Shaping a nanobody against an Arm DNA-binding domain

A lysine on a surface loop marks this site on the target, an Arm DNA-binding domain-containing protein from Dysgonomonadaceae. The site also takes in a short strand and several hydrophobic side chains on helices. Nothing here comes from an assay: every structure and every effect on binding is a model's prediction.

Target sequence: MKSTYRVLFYIRKTRPNKDGLVTIAIRITIDGESIEFNPKLFVNPLIWNPIGRAEGRTKEAKEINDALDKIRSDLKNHYQEIYERDGFVTPEKLRDAYLGLDIQKLPYC

Starting nanobody sequence: QVQLQESGGGLVQAGGSLRLSCAASGSISSTAALTWYRQAPGKQREWVATMFLDILRQYASSVEGRFTLSRDNAKNTVYLQMNSLKPEDTAVYYCNLYQRLRDYWGQGTQVTVSS

Predicted starting complex, target first:
Amino acid sequence: MKSTYRVLFYIRKTRPNKDGLVTIAIRITIDGESIEFNPKLFVNPLIWNPIGRAEGRTKEAKEINDALDKIRSDLKNHYQEIYERDGFVTPEKLRDAYLGLDIQKLPYC
Amino acid sequence: QVQLQESGGGLVQAGGSLRLSCAASGSISSTAALTWYRQAPGKQREWVATMFLDILRQYASSVEGRFTLSRDNAKNTVYLQMNSLKPEDTAVYYCNLYQRLRDYWGQGTQVTVSS
């Protein structure tokens, strides 16, 4: 029995800003089910490696990769927490926990 | 629901400094992005700087080296320190907080840099 968990950071090149930067999106895949969201993190697409990291030894690349590592670590911690609580994890539950949406009750009800 | 209030704008001579504040009425998520934009009369709003995860600060090329982001988590406030100001920095500065898939905007604060 496998339980798969993967996080991919990727870029969409459709709308760079005035400095030529694009946003990094996050795809969470758990047991073949996926969800995507945009944390509004920017990167120069010319240094982007499709494996989900920035290339090079520049301060820019290091800082982006440090942010991605923190996201990956935080997502993993939430994954473990939900798994311990519920015995299984869905991508939507993980995203909601990471973003704090599961504590965001209906504001008008 | 989070309300944002910018402050710290004003009139300053070229070469001077100002510090803008963006104060949030509630807690800022550890996963939030806080962004400064500016808009000069007759121009499109432009991105200035983003603080992401309290560990990454990104700046537009026109302000890099002169503007610095910082954060005071106890006060739920993010700062934009603006040094070596130029007349082209004149604009209304807006803060945006993106958290929990929602954008929150302040009302803006005017910065005017004279020659």
């Amino acid at each position: 029995m496998k339980s798969t968990y993967r996080v991919l950071f990727y870029i969409r090149k459709t709308r760079p800003n005035k400095d030529g930067l694009v946003t990094i999106a996050i795809r969470i895949t758990i047991d073949g089910e996926s969800i995507e969201f945009n944390p509004k993190l920017f990167v120069n697409p010319l240094i982007w490696n499709p494996i989900g990291r920035a290339e090079g030894r520049t301060k820019e690349a290091k800082e982006i990769n440090d942010a991605l590592d923190k996201i990956r670590s935080d997502l993993k911690n939430h994954y473990q927490e939900i798994y311990e609580r519920d015995g299984f994890v869905t991508p939507e539950k993980l995203r909601d926990a990471y973003l704090g949406l599961d504590i965001q009750k209906l504001p008008y009800c | 629901q989070v309300q944002l209030q910018e402050s710290g704008g004003g009139l300053v001579q070229a070469g001077g400094s100002l510090r803008l504040s963006c104060a949030a009425s509630g807690s800022i998520s550890s996963t939030a992005a806080l962004t400064w934009y500016r808009q000069a009369p007759g121009k499109q709003r432009e991105w200035v700087a983003t603080m992401f995860l309290d560990i990454l600060r990104q700046y537009a090329s026109s302000v890099e080296g002169r503007f610095t982001l910082s954060r005071d988590n106890a006060k739920n406030t993010v700062y934009l320190q603006m040094n070596s100001l130029k007349p082209e920095d004149t604009a209304v500065y807006y803060c945006n907080l993106y958290q929990r898939l929602r954008d929150y905007w302040g009302q803006g604060t005017q910065v005017t840099v004279s020659s």

Each chain is numbered sequentially, without an antibody numbering scheme. The lysine is target Lys40, which lies against binder Tyr98 and forms a salt bridge with binder Asp103, both in CDR3. In CDR2, binder Phe52 touches target Pro39, Leu41, Ala67 and Ile71. From the binder's framework, Trp47 rests on target Leu21, while Gln58 and Ser61 hydrogen-bond to the target's Phe42 backbone and Asp19, respectively. Each trial changes the parent, meaning the best design so far, and is judged against it.

Would the Tyr98Asp variant hurt the binder's grip on the target?

Prediction: Yes, it would weaken binding, so the parent stays. Binder Asp98 keeps the tyrosine's contact with target Lys40 and adds a salt bridge to it. That lysine already has an acidic partner in the parent, so a second may not repay the loss of an aromatic ring against its long carbon chain.

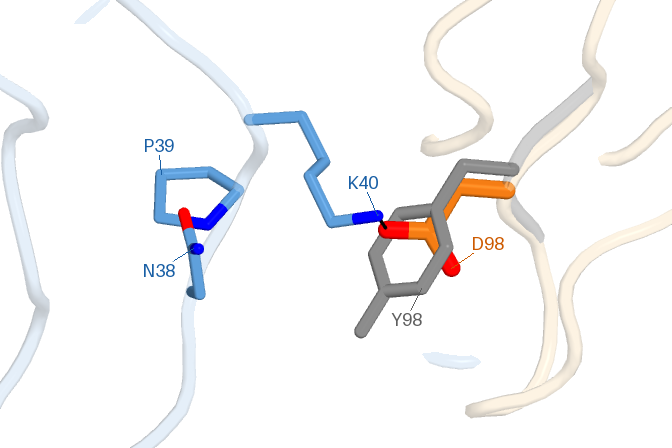
Tyr98Asp, with the old side chain in gray, the new one in orange, and target Asn38, Pro39 and Lys40 in blue. Dashes in these pictures mark polar contacts in a single prediction; the text follows the consensus of the predictions, so the two can differ.

Which label fits Ser29Leu/Leu34Thr: beneficial, detrimental or neutral?

Prediction: Strongly detrimental, and both changes are dropped. Neither CDR1 residue has a steady target contact in the parent, and the variant cannot be placed reliably. Position 34 probably faces the nanobody's core, where a smaller polar residue could unsettle the fold, but neither change is tested alone.

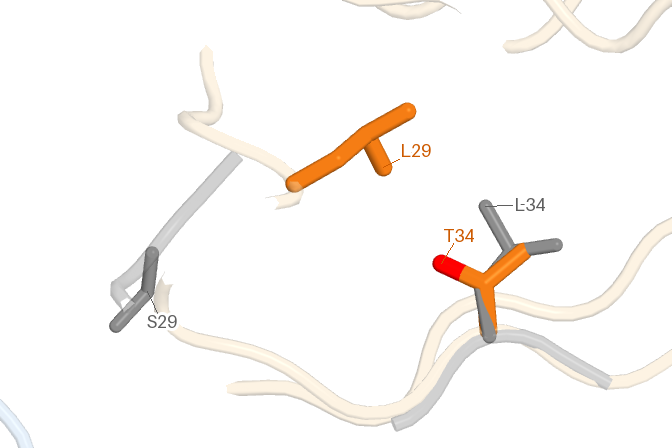
Ser29Leu/Leu34Thr laid onto the parent's pose, with no target residue near enough to draw.

Does Thr31Gln/Tyr98His help or hurt?

Prediction: It hurts badly and is discarded. In CDR1, binder Gln31 touches target Tyr98 as the threonine does, and binder His98 still meets target Lys40. With the partners unchanged, the contacts neither explain the loss nor assign it to one change.

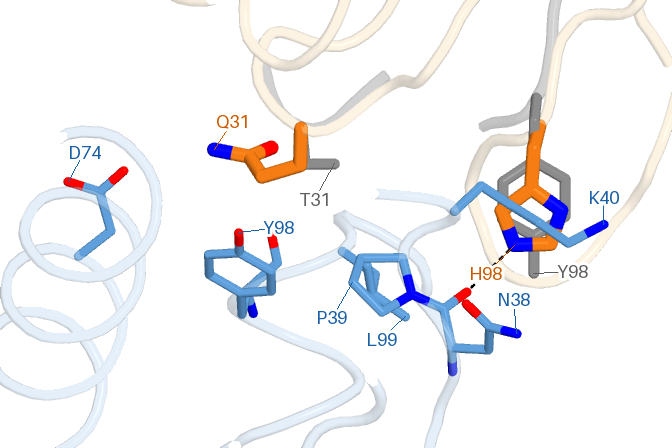
Thr31Gln/Tyr98His with target Asn38, Pro39, Lys40, Asp74, Tyr98 and Leu99.

Would Ile55Tyr bind the target any differently from the parent?

Prediction: No, essentially no differently, so isoleucine stays. Binder Ile55 in CDR2 leans on target Lys70, whereas the tyrosine only grazes target Asp66, Ala67 and Lys70. Binder Leu53 picks up target Lys70 while binder Phe52 loses target Ala67, so gains and losses may cancel.

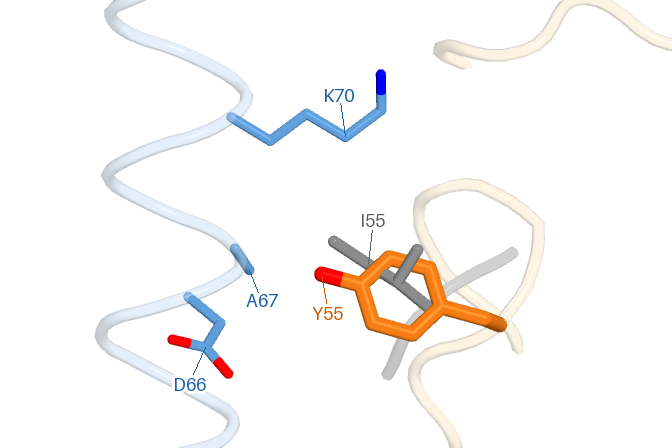
Ile55Tyr beside target Asp66, Ala67 and Lys70.

Would Arg102Gly hurt the binder's grip?

Prediction: Yes, it would greatly weaken binding, and arginine is retained. Neither residue at this CDR3 position holds a steady target contact, though binder Leu53 loses touch with target Ile71. The effect is presumably indirect: glycine allows more backbone freedom and may loosen the loop.

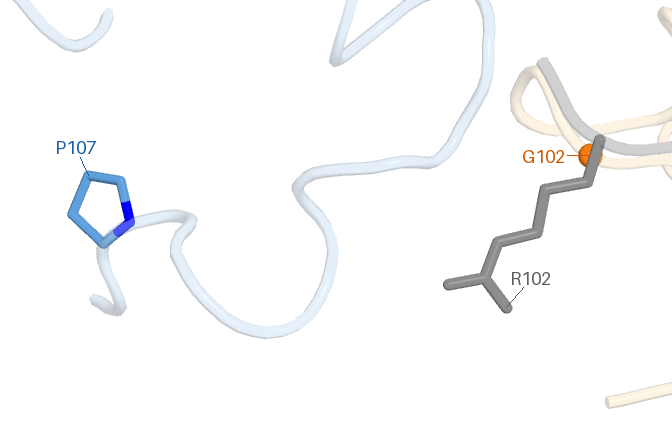
Arg102Gly with target Pro107.

Is Thr31Ala beneficial, detrimental or neutral?

Prediction: Detrimental, so threonine stays. Binder Ala31 still touches target Tyr98, and binder Trp47 and Leu53 even gain contacts with target Asp19 and Ala67, respectively. Those contacts do not explain the loss, although alanine may cover the target's ring less fully.

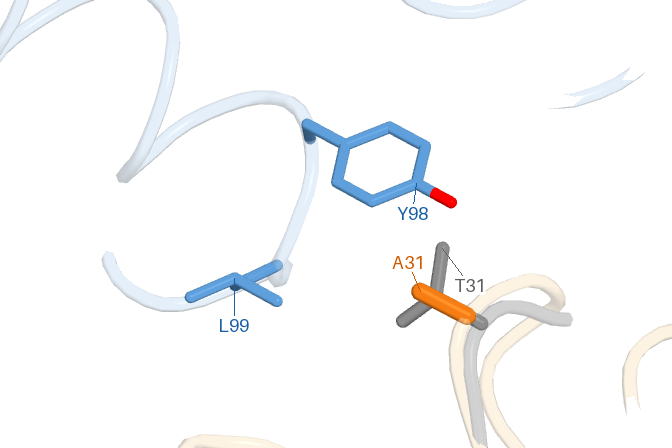
Thr31Ala beside target Tyr98 and Leu99.

Does Arg100Gly help or hurt?

Prediction: Neither, and the parent stays. Binder Arg100 in CDR3 hydrogen-bonds to the backbone of target Gly100 and lies against target Leu101; glycine merely brushes target Leu99 and Leu101. The hydrogen bond seems worth little overall, perhaps because holding a long, flexible arginine still has its own cost.

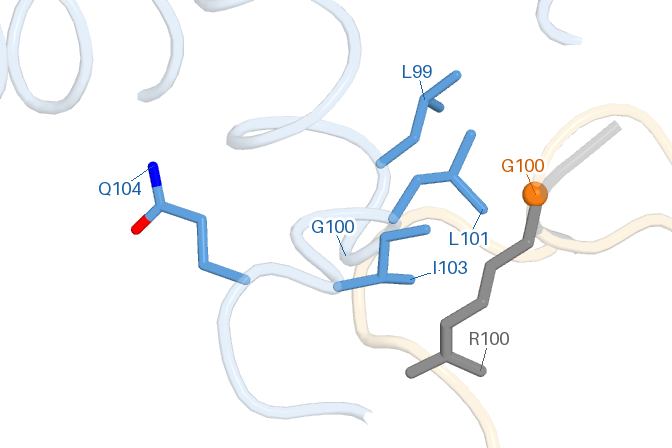
Arg100Gly with target Leu99, Gly100, Leu101, Ile103 and Gln104.

Would Leu56Glu bind any differently from the parent?

Prediction: Yes, far more weakly, so it is dropped. Binder Leu56 in CDR2 rests against target Glu63, and the variant has no dependable modelled pose. Repulsion between two neighbouring acids is a plausible cause.

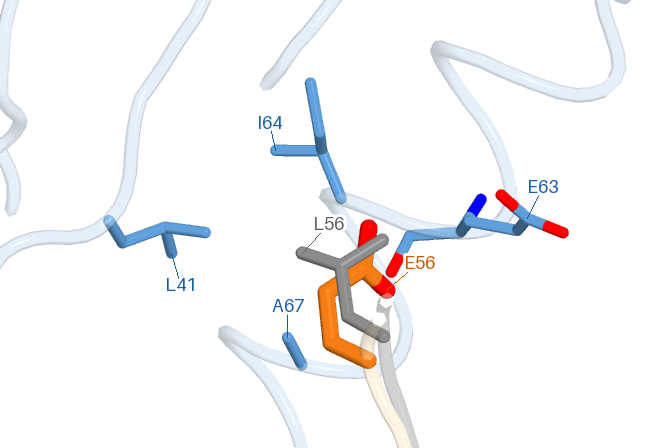
Leu56Glu laid onto the parent's pose, with target Leu41, Glu63, Ile64 and Ala67.

Would Phe52Ile/Ile55Tyr hurt the binder's grip?

Prediction: No, it would improve it, and this variant becomes the parent. Binder Ile52 keeps only target Leu41 among the phenylalanine's partners, and binder Tyr55 takes over the contact with target Lys70. Target Lys40 gains binder Ala33 as a neighbour and loses its salt bridge to binder Asp103. Since Ile55Tyr alone is neutral, the gain probably comes from the smaller residue at 52 or from the pair acting together.

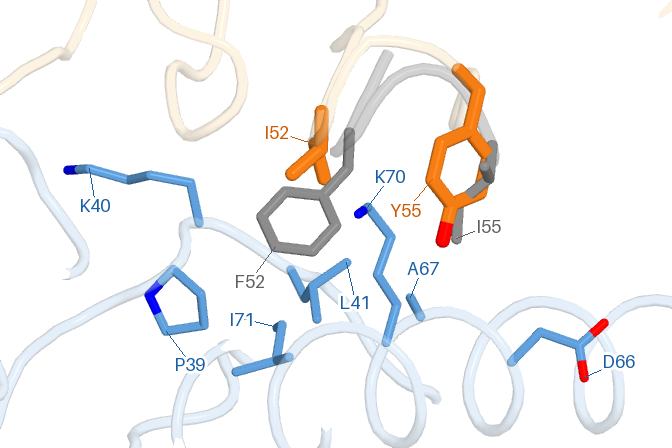
Phe52Ile/Ile55Tyr with target Pro39, Lys40, Leu41, Asp66, Ala67, Lys70 and Ile71.

Which label fits Ile52Trp: beneficial, detrimental or neutral?

Prediction: Strongly detrimental, so isoleucine stays. Besides target Leu41, the tryptophan reaches target Ala67 and Ile71 and hydrogen-bonds to the backbone of target Pro39. The binder's Asp103 salt bridge returns, but its Ala33, Leu53 and Arg100 all lose contacts. The bulky ring may make its own interactions at the expense of the surrounding fit.

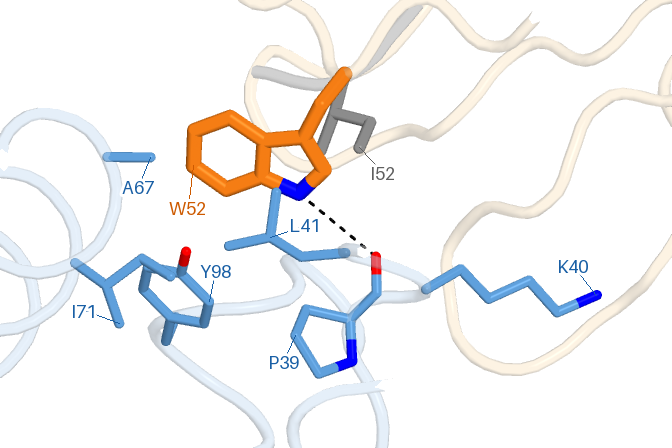
Ile52Trp among target Pro39, Lys40, Leu41, Ala67, Ile71 and Tyr98.

Does Thr31Gln alone help or hurt?

Prediction: It hurts, and threonine stays. Both residues touch target Tyr98, so the contacts offer no clear cause. With alanine also worse, threonine's compact, branched shape may suit that ring best. This change could account for part of the earlier Thr31Gln/Tyr98His loss, though the parent differs.

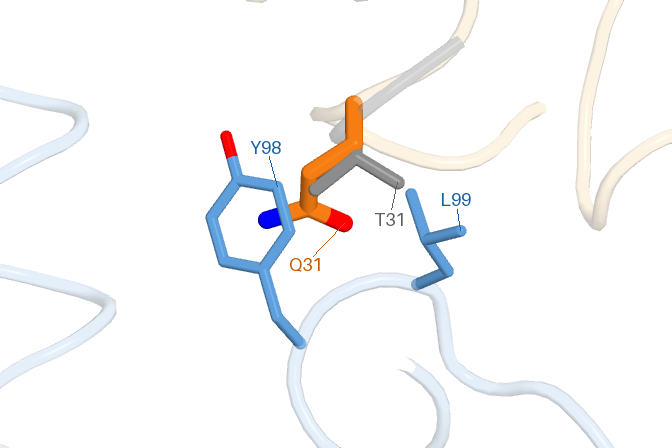
Thr31Gln beside target Tyr98 and Leu99.

Would Leu101Phe bind any differently from the parent?

Prediction: Yes, far more weakly, and leucine is retained. Binder Leu101 in CDR3 nestles against target Arg95, Leu99 and Leu101, while the variant cannot be positioned with confidence. Both side chains are hydrophobic, so the likely problem is shape: a broad, flat ring may not fit among the target's leucines.

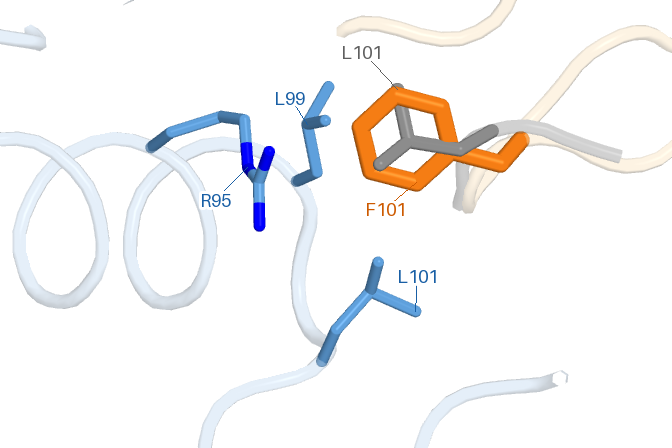
Leu101Phe with target Arg95, Leu99 and Leu101.

Would Thr31Asp/Ile52Arg hurt the binder's grip?

Prediction: Yes, it would weaken binding sharply, so neither change is kept. In the parent, binder Thr31 meets target Tyr98 and binder Ile52 meets target Leu41; the variant's placement is uncertain. Burying charges against these largely nonpolar partners would be costly, though the trial cannot separate the two changes.

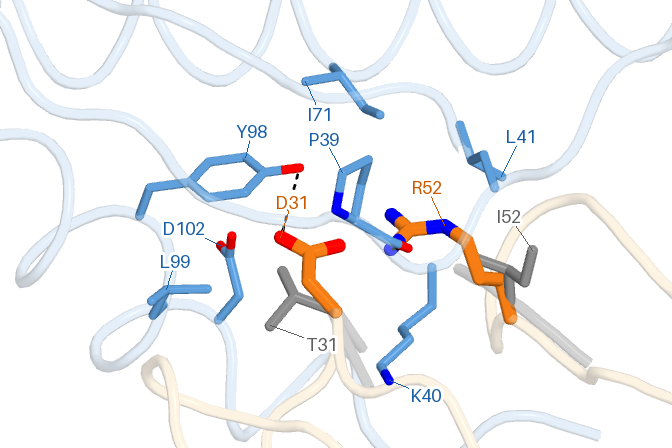
Thr31Asp/Ile52Arg with target Pro39, Lys40, Leu41, Ile71, Tyr98, Leu99 and Asp102.

Is Ile52Leu beneficial, detrimental or neutral?

Prediction: Detrimental, and the parent stays. Binder Leu52 keeps target Leu41 and adds target Lys40, while binder Leu53 loses target Ile71. Leucine matches isoleucine in size but branches one carbon farther from the backbone, which suggests that branching at the beta carbon matters here.

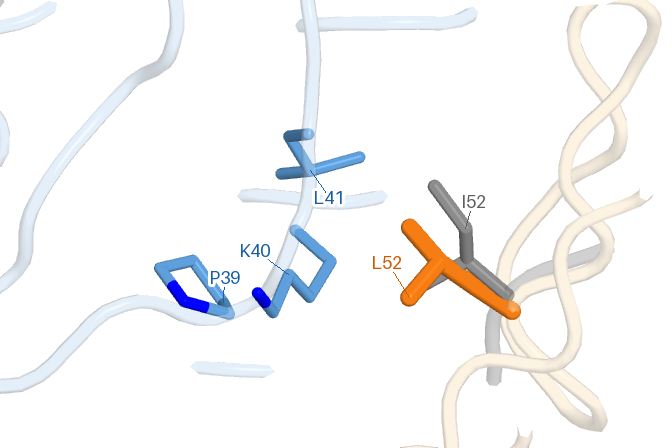
Ile52Leu beside target Pro39, Lys40 and Leu41.

Does Gln58Tyr help or hurt?

Prediction: It hurts severely, so glutamine stays. Binder Gln58 lies against target Phe42 and hydrogen-bonds to its backbone, and no reliable pose emerges with tyrosine. A side-chain amide pairs well with exposed strand backbone, and a larger, stiffer tyrosine probably cannot reproduce that geometry.

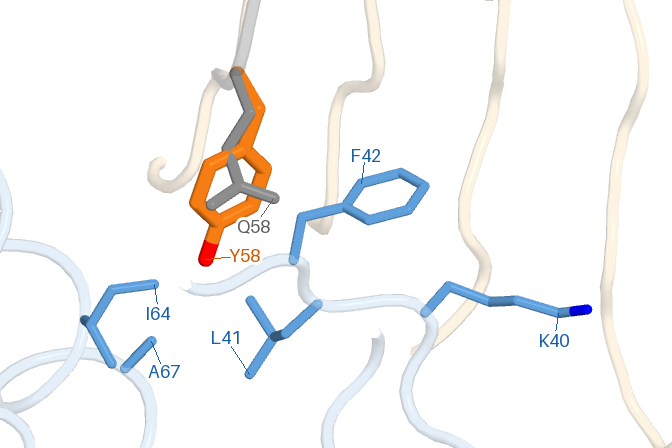
Gln58Tyr laid onto the parent's pose, with target Lys40, Leu41, Phe42, Ile64 and Ala67.

Would Ile52Val bind any differently from the parent?

Prediction: Yes, more strongly, and it becomes the parent. Binder Val52 keeps the contact with target Leu41 and adds target Lys40. Leucine touches the same residues and fares worse, so the added contact is not explanation enough. Valine retains isoleucine's beta branch with one carbon fewer, which may let the surfaces settle together more easily.

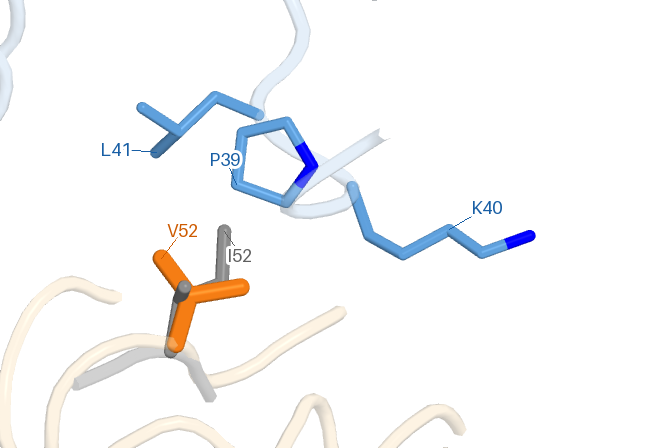
Ile52Val beside target Pro39, Lys40 and Leu41.

Would Leu56Ala hurt the binder's grip?

Prediction: No, it would improve it, and the change is kept. Binder Leu56 presses on target Leu41 and Glu63, whereas alanine only skims target Leu41 and Ala67. Its neighbour Tyr55 now reaches target Ile71 and Asp74, hydrogen-bonding to the latter. Binder Leu53 gives up target Ala67 and Ile71, and binder Leu101 gives up target Arg95. Removing bulk may let CDR2 shift and seat the tyrosine better along the helix.

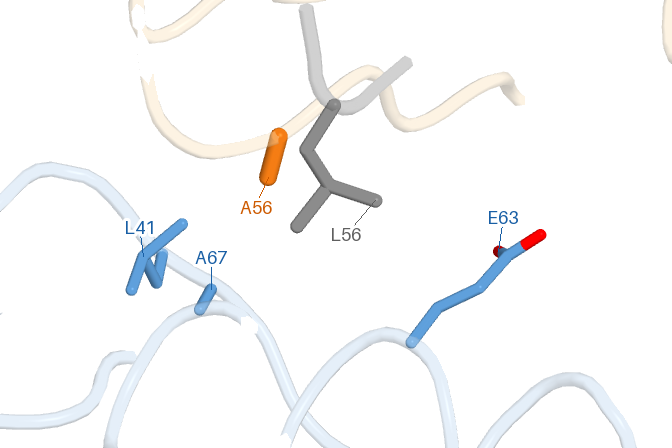
Leu56Ala with target Leu41, Glu63 and Ala67.

The best design overall carries Phe52Val/Ile55Tyr/Leu56Ala, all in CDR2. It is predicted to bind far better than the starting nanobody, and its interface is modelled with confidence.

Final sequence: QVQLQESGGGLVQAGGSLRLSCAASGSISSTAALTWYRQAPGKQREWVATMVLDYARQYASSVEGRFTLSRDNAKNTVYLQMNSLKPEDTAVYYCNLYQRLRDYWGQGTQVTVSS

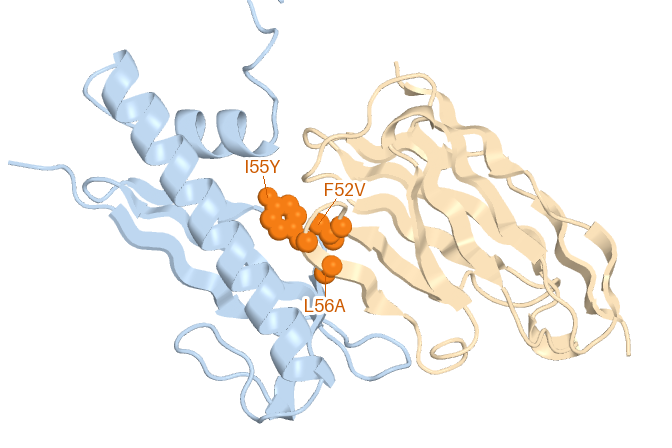
The whole final complex, with the target in pale blue, the binder in pale orange and the Phe52Val/Ile55Tyr/Leu56Ala side chains as orange spheres.

What does this target want from a binder?

In CDR2, the predictions favor a small, beta-branched hydrophobic residue at 52, against target Lys40 and Leu41, with valine the best of those tried. They favor alanine at 56 alongside tyrosine at 55, which then touches target Lys70, Ile71 and Tyr98 and hydrogen-bonds to target Asp74. That tyrosine is neutral alone and makes these fuller contacts only once its neighbours are smaller.

Elsewhere, they favor keeping binder Thr31 on target Tyr98, the aromatic binder Tyr98 on target Lys40, and the aliphatic binder Leu101 against target Leu99 and Leu101. The amide of binder Gln58 is preferred at the backbone of target Phe42. Binder Ala33, Trp47 and Ser61 also contribute contacts but are never varied, while the side chain of binder Arg100 appears dispensable.

The predictions disfavor large rings at binder positions 52, 58 and 101, an acid at 56 or 98, charges placed together at 31 and 52, and glycine at 102, even though that position has no steady target contact. An added salt bridge or hydrogen bond does not ensure better computed binding here; the fit of the surrounding side chains seems to matter more.